Nanobody variants against small ribosomal subunit protein bS6

The target was small ribosomal subunit protein bS6 from Eubacteriales.

Target sequence: MAKMVNYESIFVVNPQLEDEKIKEIIEKMKSLVESNAQLEKIEEWGKKKLAYEIAKQKEGYYVLMQFTAEPNFPAELERVYKITEGVIRYLIVKRDEKE

Starting nanobody, numbered sequentially along the chain: ELQLVESGGGLVQAGGSLTVSCAASGSISRFLDMGWSRQAPGKERELVAEITSGGDTDYADTVKGRFTISRDNAKNTLYLQMNSLKPEDTAMYYCAALRFNSRRFELKDYWGQGTQVTVSG

Backbone model:
Amino acid sequence: MAKMVNYESIFVVNPQLEDEKIKEIIEKMKSLVESNAQLEKIEEWGKKKLAYEIAKQKEGYYVLMQFTAEPNFPAELERVYKITEGVIRYLIVKRDEKE
Amino acid sequence: ELQLVESGGGLVQAGGSLTVSCAASGSISRFLDMGWSRQAPGKERELVAEITSGGDTDYADTVKGRFTISRDNAKNTLYLQMNSLKPEDTAMYYCAALRFNSRRFELKDYWGQGTQVTVSG
């Protein structure tokens, strides 16, 4: 039927939110992927202060998801990221297929 | 190695406009953030504008309303449109990006060599 593609996405939640709200956002994204794609991995990398030369600090709660989906799903995931208060950064890309 | 190369700098009159560009040697789809920084002689480098992969932008107060950052993922290019230029905007303008390595959860900085913008008058 439709071709399935391997993707990965990182999203970053505002670390100043209450822990329960952070969990709620993570569950929202997990459920969205589970309902529309084949979720293969979700990892909470947690609160991190990352220093970059182009910015002083990038603090956030980092979450990685890896999933397989039809090519039209990433646009929907992006749409939901954009409208979800508390998601401050995100990236969705095709995943390398090794292993 | 991924390279960022700026272009479009030059001499412009105060009140004028200029667009600088930053071309990446590879896909920018894995960049979590990209941005422009500038350094005037004798000053520290300052972040001028930043754009996320989702298109959200942020600007330094000194350029807000005059400068516009944008990215074109199809062309692997970052832009800075500079309007209403002032002599104090004179600086070397650097393109920078944060690339995400999902395999190791690493963010790596990439920087261009810069393009000079000089505003006279």
């Amino acid at each position: 039927m439709a071709k399935m593609v391997n993707y990965e996405s990182i999203f970053v939640v505002n670390p100043q939110l209450e822990d329960e709200k952070i969990k709620e956002i993570i569950e929202k994204m997990k459920s969205l992927v589970e309902s529309n794609a084949q979720l293969e991995k979700i990892e909470e990398w947690g609160k991190k202060k990352l220093a970059y030369e182009i910015a002083k600090q990038k603090e956030g709660y980092y979450v990685l998801m890896q999933f397989t989906a039809e090519p039209n799903f990433p646009a929907e995931l992006e749409r939901v990221y954009k409208i979800t208060e508390g998601v401050i950064r995100y990236l969705i890309v095709k995943r390398d297929e090794k292993e | 190695e991924l390279q960022l190369v700026e272009s479009g700098g030059g001499l412009v009159q105060a009140g004028g406009s200029l667009t600088v560009s930053c071309a990446a040697s590879g896909s920018i789809s894995r960049f979590l953030d990209m941005g422009w920084s500038r350094q005037a002689p004798g000053k520290e480098r300052e972040l001028v504008a930043e754009i996320t992969s989702g298109g959200d932008t942020d600007y330094a107060d000194t350029v807000k309303g005059r400068f516009t950052i944008s990215r074109d993922n199809a062309k692997n290019t970052l832009y800075l449109q500079m309007n209403s230029l002032k002599p104090e905007d004179t600086a070397m303008y650097y393109c920078a990006a944060l690339r995400f390595n999902s395999r190791r959860f690493e963010l790596k900085d990439y920087w261009g060599q810069g393009t000079q913008v000089t505003v006279s008058g």

All structures and effects on binding were predicted by computation, and nothing was measured experimentally.

S102R, in CDR3 of the starting nanobody, was predicted to impair binding. The serine had donated a hydrogen bond to target E8, whereas arginine lay against E8 and formed a salt bridge with it. Binder W111 also lost contact with target I54. The charge pair may not have repaid the extra bulk, and the starting design remained the current lead.

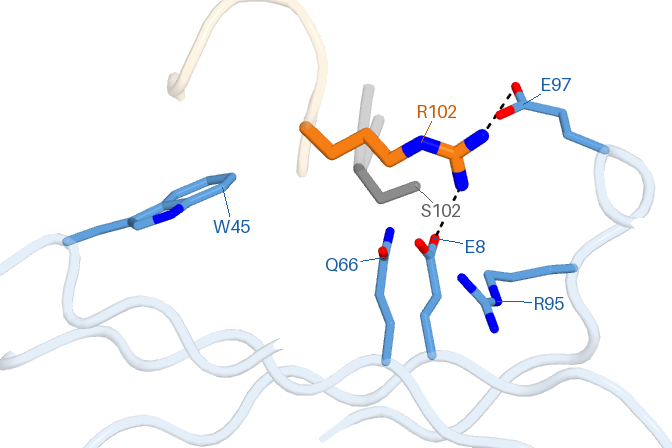
S102R near target E8, W45 and Q66, with the old side chain in gray, the new one in orange and target residues in blue. In every panel, a dashed line is a polar contact in that particular model; some don't hold up in repeat predictions, and the text doesn't count them.

The CDR3 pair A96M and L107W was predicted to be harmful and was dropped. Position 96 switched from target I54 to Y52, while position 107 left Y52 for target I10, W45, K48 and Y62. Binder D33 gained a hydrogen bond to target Y52. The larger side chains may have crowded the interface, though neither could be blamed alone.

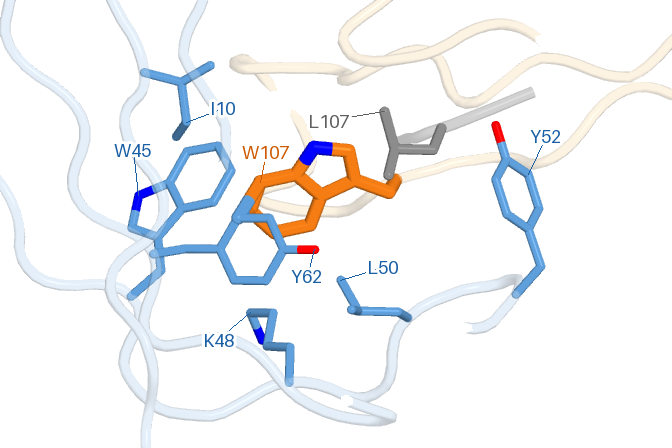
L107W among target I10, W45, K48, Y52 and Y62.

F100I with F105W, both in CDR3, was predicted to be tolerated, with no clear gain. Isoleucine kept the contact with target I10 but no longer reached W45 or L91, and tryptophan stayed on target W45 without touching K48. These losses did not explain the level outcome. Neither edit was kept.

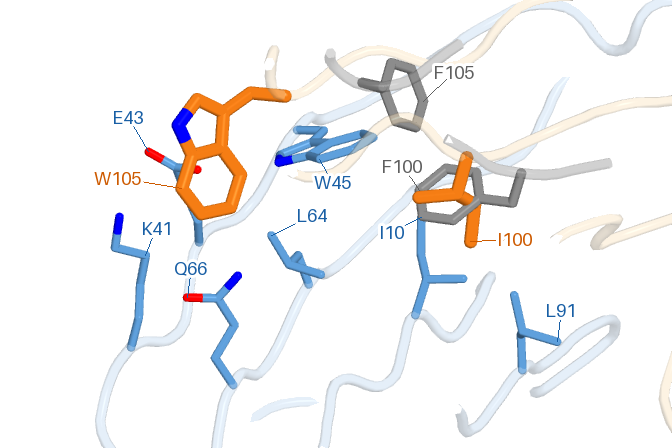
F100I and F105W with target I10, W45 and L91.

F105R was predicted to improve binding and gave the new current lead. Phenylalanine had rested against target W45 and K48, and arginine retained only W45, while binder F100 traded target W45 for E8. Arginine can lie flat on an aromatic ring and might suit the nearby acidic target residues E43 and E44, although this model showed no salt bridge to them.

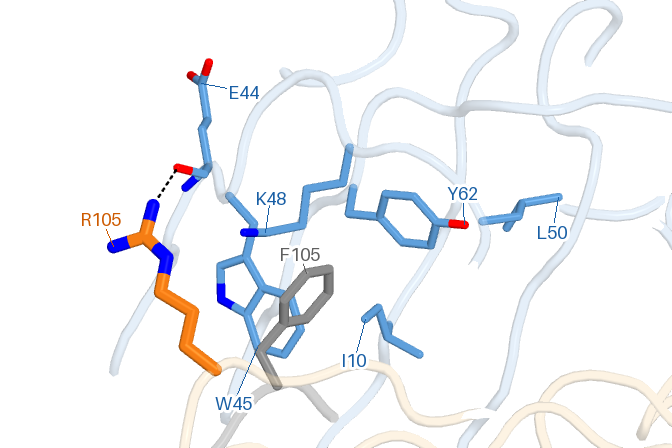
F105R beside target E44, W45 and K48.

In CDR3, L98I was predicted to be harmless but offered no advantage, so leucine stayed. In the current lead, L98 touched target Y52 and made a backbone hydrogen bond to it. Isoleucine lacked that bond but contacted target L50, Y52 and I54, perhaps an even exchange on this hydrophobic loop.

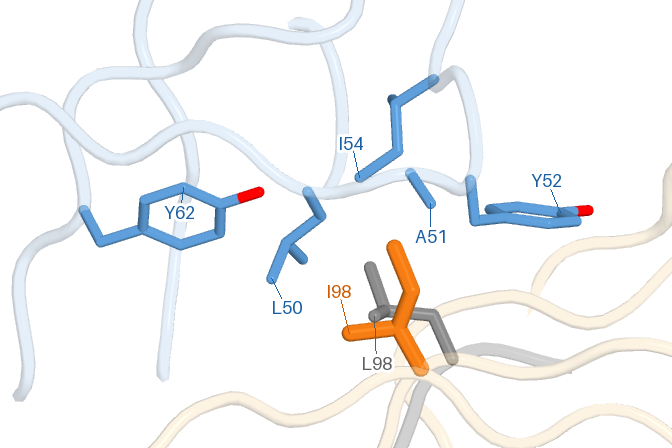
L98I with target L50, Y52 and I54.

Combining S53A in CDR2 with D109P in CDR3 was predicted to be advantageous, and both entered the current lead. Position 53 exchanged a hydrogen bond to the backbone of target Y90 for nonpolar contact with L91. D109 had lain against target A51 and Y52, whereas proline had no stable partner. Binder L47 gained target A55, and binder F100 gained target W45 and L64. Proline may have stiffened the loop or removed repulsion from target E53, which lay near D109 in the starting design, but the edits were not separated.

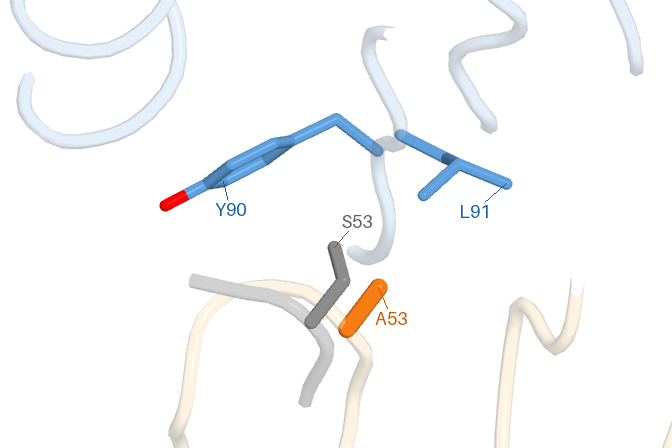
S53A next to target Y90 and L91.

The reversion R105F was predicted to be damaging, and arginine was retained. Both side chains rested on target W45, and the variant added contacts from binder L98 to target Y52 and from binder L107 to target L50. The contacts did not account for the decline, which may have reflected the loss of positive charge near target E43.

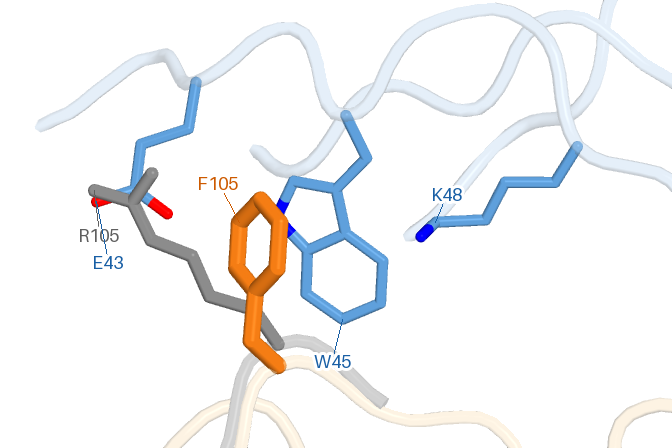
R105F near target E43, W45 and K48.

R105P was predicted to impair binding and was set aside. Proline kept the contact with target W45 and added a backbone hydrogen bond to K48, while binder L98 gained target Y52. Touching W45 was apparently only part of what arginine supplied, with its charge or reach plausibly providing the rest.

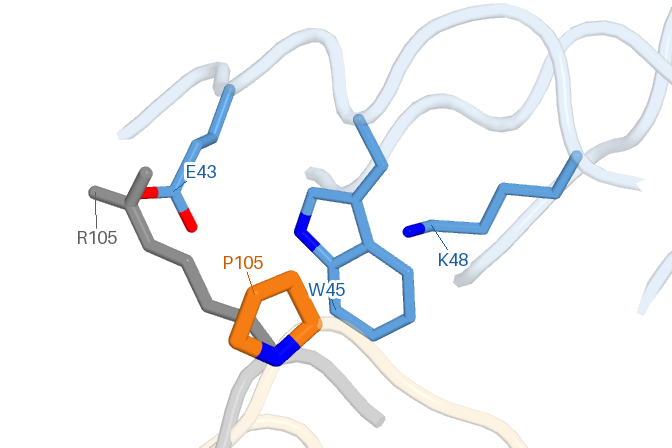
R105P near target E43, W45 and K48.

L32W in CDR1 together with E50D in CDR2 was predicted to be very harmful, and neither was adopted. Leucine had lain against target R89 and Y90, while tryptophan spread across I10, V12, Y62, R89 and L91. The shorter acid at position 50 touched target A55 but lost the salt bridge to R89. Binder A53 and L107 lost target L91 and Y62, respectively. Displacement by the large ring, the broken charge pair or both could have been responsible.

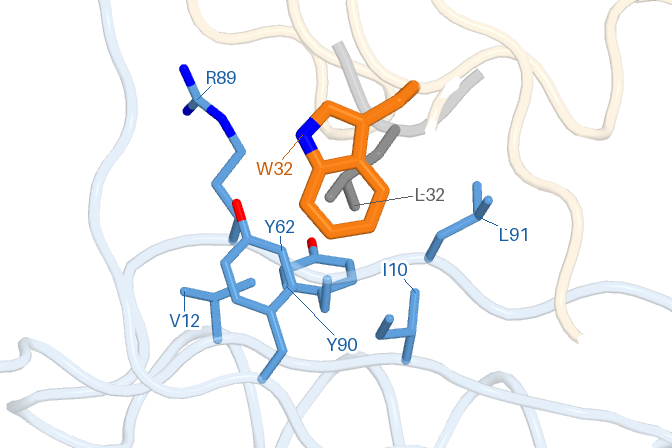
L32W among target I10, V12, Y62, R89, Y90 and L91.

D33K in CDR1 with F100S in CDR3 was predicted to impair binding severely. Lysine gave up the aspartate's salt bridge to target R89, instead touching I54 and hydrogen bonding to the Y52 backbone. Serine bonded to target E8 but abandoned the hydrophobic surface of I10, W45, L64 and L91. The nanobody shifted on the target, and its R30 swapped target E8 for E99. The charge reversal and the missing ring were both plausible causes, and the current lead stood.

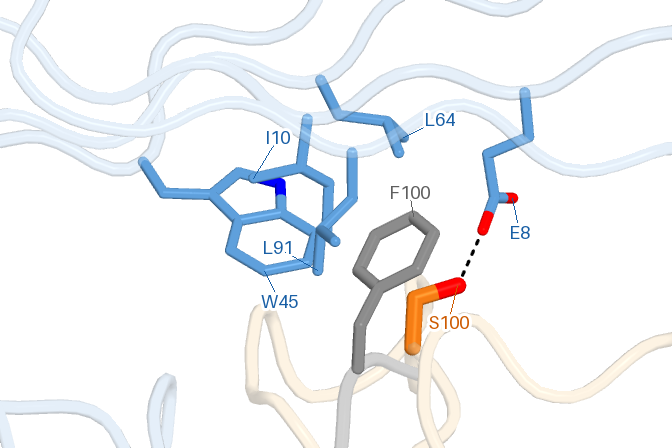
F100S with target E8, I10, W45, L64 and L91.

At the same positions, D33T with F100L was predicted to be helpful, and this variant became the current lead. Threonine lost the salt bridge and only grazed target I54 and R89. Leucine preserved contact with target E8, I10, W45 and L91, though not L64. The contacts did not explain the gain, but suggested that the charge at 33 was dispensable when position 100 stayed hydrophobic and binder E50 still paired with target R89.

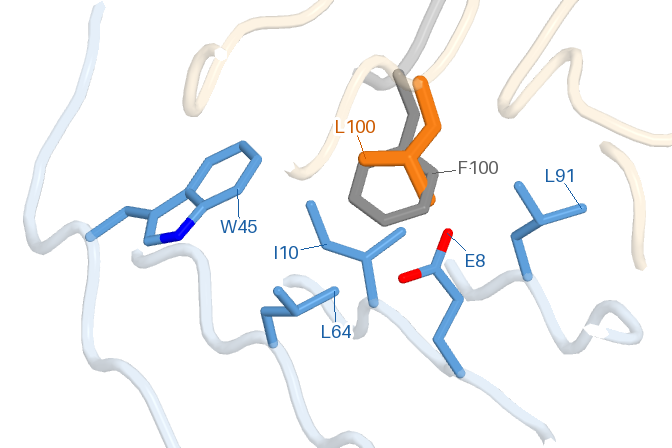
F100L with target E8, I10, W45, L64 and L91.

On this background, R105F was predicted to be harmful and was not kept. Arginine now formed a salt bridge with target E43 and a hydrogen bond to the E44 backbone, besides lying on W45. Phenylalanine touched E43 and W45 but could make neither polar interaction, a likely reason for the decline. Binder E50 and L98 also lost target A55 and I54, respectively.

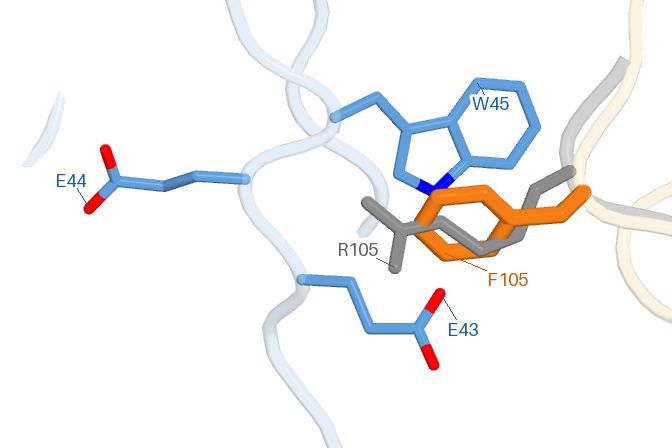
R105F beside target E43, E44 and W45.

Y59R in CDR2 plus S102Y in CDR3 was predicted to be highly damaging and was discarded. Either residue at 59 only brushed target K56. Tyrosine at 102 lay against target E8 and L64 without the serine's hydrogen bond to E8, and binder L100 lost its own contact with that glutamate. Together with S102R, this suggested limited room at 102, although a cost from Y59R could not be excluded.

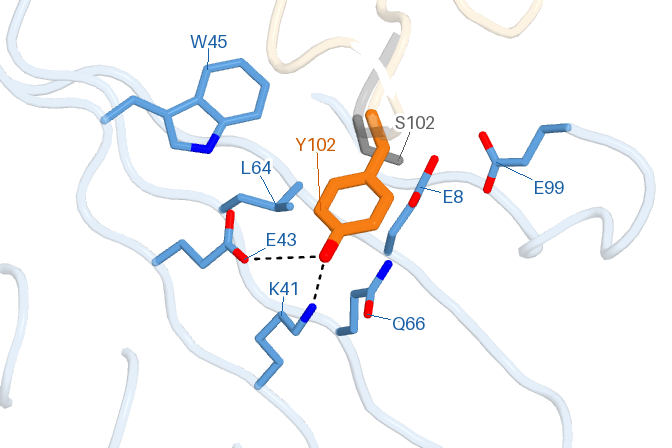
S102Y near target E8, W45, L64 and Q66.

A large loss of binding was predicted for the CDR3 pair A97I and R105F, leaving the current lead unchanged. Position 97 lost its backbone hydrogen bond to target Y52 and had no lasting contact in its place. Phenylalanine touched target W45 and L64 but lacked the arginine's links to E43 and E44. A new hydrogen bond from binder T33 to target R89 apparently did not compensate.

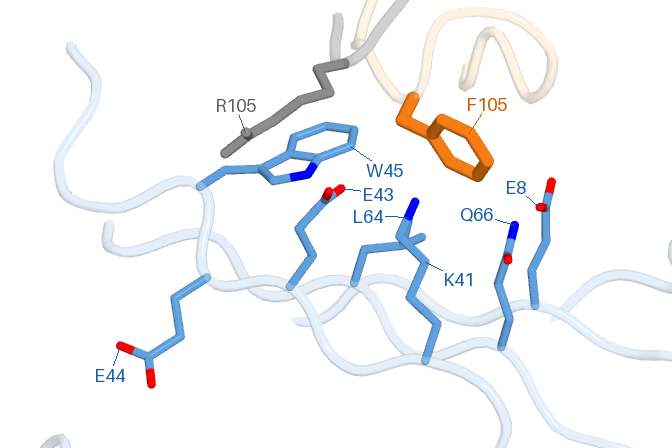
R105F with target E43, E44, W45 and L64.

L32Y in CDR1 with R99H in CDR3 was predicted to impair binding greatly and was not carried forward. Tyrosine kept target R89 but left Y90 for I10, V12 and Y62, much as tryptophan had. Neither residue at 99 engaged the target steadily, and binder W111 moved from target Y52 to E53. A large ring at 32 may have fitted poorly, but histidine could also have altered CDR3 from within.

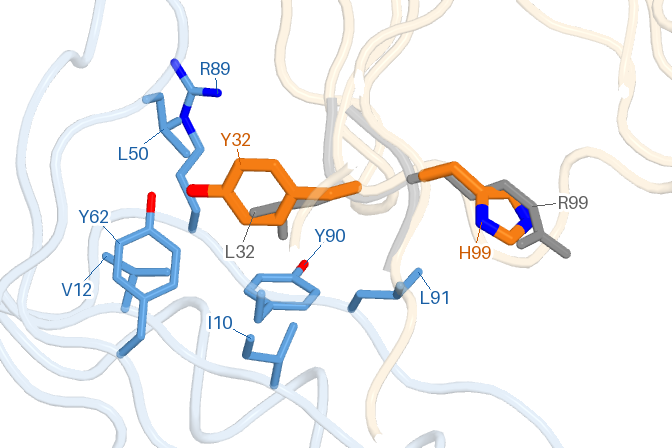
L32Y and R99H with target I10, V12, Y62, R89 and Y90.

D58E in CDR2 and N101W in CDR3 were together predicted to be harmless, without benefit, and were not kept. Both acids at 58 made only glancing contact with target K56. Asparagine at 101 skimmed target W45, and tryptophan skimmed W45 and E99. Binder L100 lost target E8, but the edited positions seemed too peripheral to matter much.

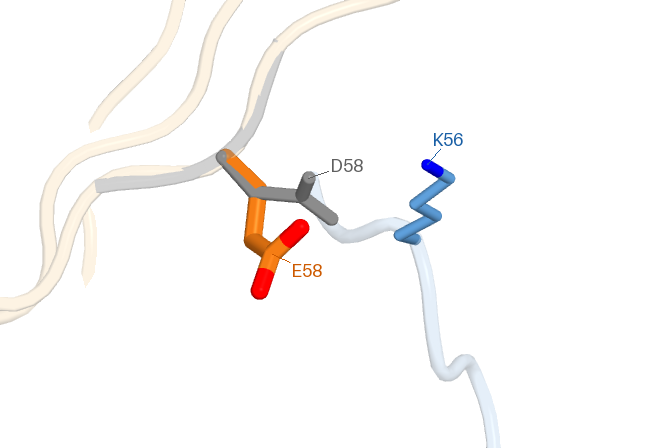
D58E beside target K56.

A97I alone was predicted to be very damaging, so alanine stayed. The backbone hydrogen bond to target Y52 disappeared, and isoleucine scarcely reached I54. Binder L100 lost target E8, and binder W111 lost target Y52. The branched side chain probably disturbed the base of CDR3, and this edit could have accounted for much of the earlier loss when paired with R105F.

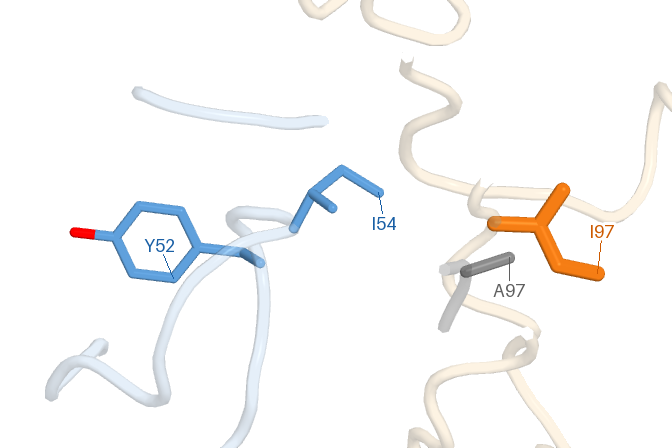
A97I near target Y52 and I54.

A53S in CDR2 with R103G in CDR3 was predicted to be tolerated, ranking about level with the current lead without replacing it. Serine regained the hydrogen bond to the target Y90 backbone in place of the alanine's contact with L91. Glycine removed only a faint contact with target E99. This hinted that D109P mattered more than S53A in their joint gain, though neither was tested alone.

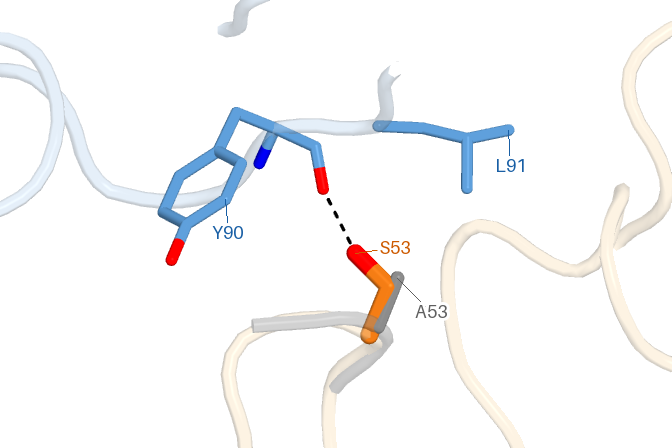
A53S next to target Y90 and L91.

S29W in CDR1 with L98V in CDR3 was predicted to impair binding and was rejected. Tryptophan, like serine, hardly met target L91 and V93. Leucine at 98 had spanned target L50, Y52 and I54, whereas the shorter valine reached only Y52. Reduced hydrophobic coverage was a reasonable explanation, consistent with the tolerance of isoleucine, but S29W may have contributed.

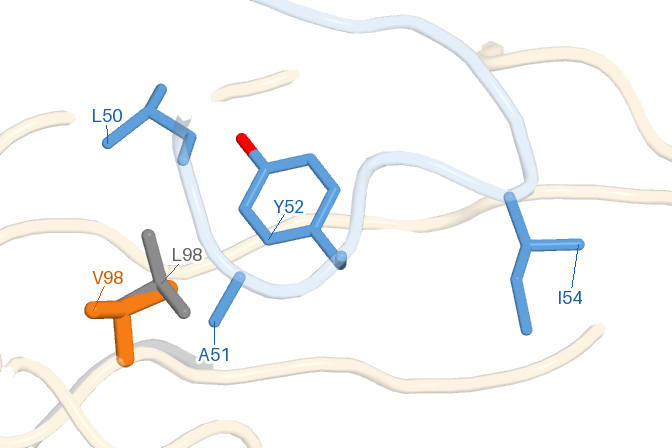
L98V with target L50, Y52 and I54.

The best design overall carried D33T, S53A, F100L, F105R and D109P. It was predicted to bind far better than the starting nanobody, and its interface was modelled with confidence.

Final sequence: ELQLVESGGGLVQAGGSLTVSCAASGSISRFLTMGWSRQAPGKERELVAEITAGGDTDYADTVKGRFTISRDNAKNTLYLQMNSLKPEDTAMYYCAALRLNSRRRELKPYWGQGTQVTVSG

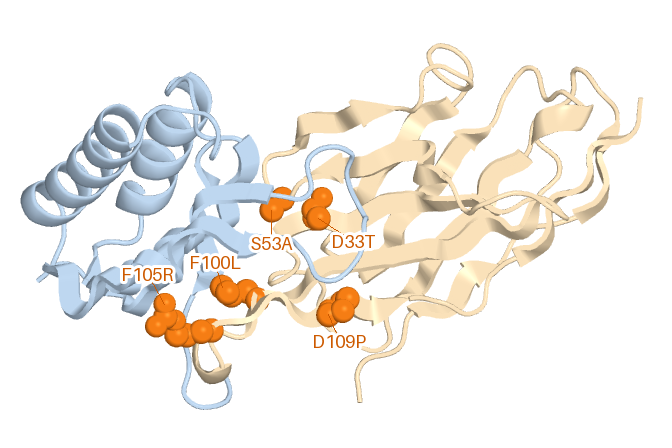
The whole final complex, with the target in pale blue, the binder in pale orange and the side chains that differ from the start as orange spheres.

The predictions favored medium-sized aliphatic side chains on this target's nonpolar surfaces. Binder L100 covered target I10, W45 and L91, binder L32 lay against target R89 and Y90, and binder L107 met target Y62. Leucine or isoleucine at 98 suited the target loop bearing L50, Y52 and I54. Binder L47, A96, P109 and W111 also touched that loop, while a small residue at 97 preserved the backbone hydrogen bond to target Y52.

Around these contacts, the predictions favored arginine at 105 for target E43, E44 and W45, and serine at 102 for target E8. The best design also kept salt bridges from binder R30 to target E8 and from binder E50 to target R89. Threonine served at 33, and either alanine or serine at 53. The clearest changes to avoid were isoleucine at 97, bulk at 102 and replacement of R105. Variants with large rings at 32, a shorter acid at 50, lysine at 33, serine at 100, valine at 98 or larger residues at 96 and 107 were also disfavored, although that evidence came only from paired edits.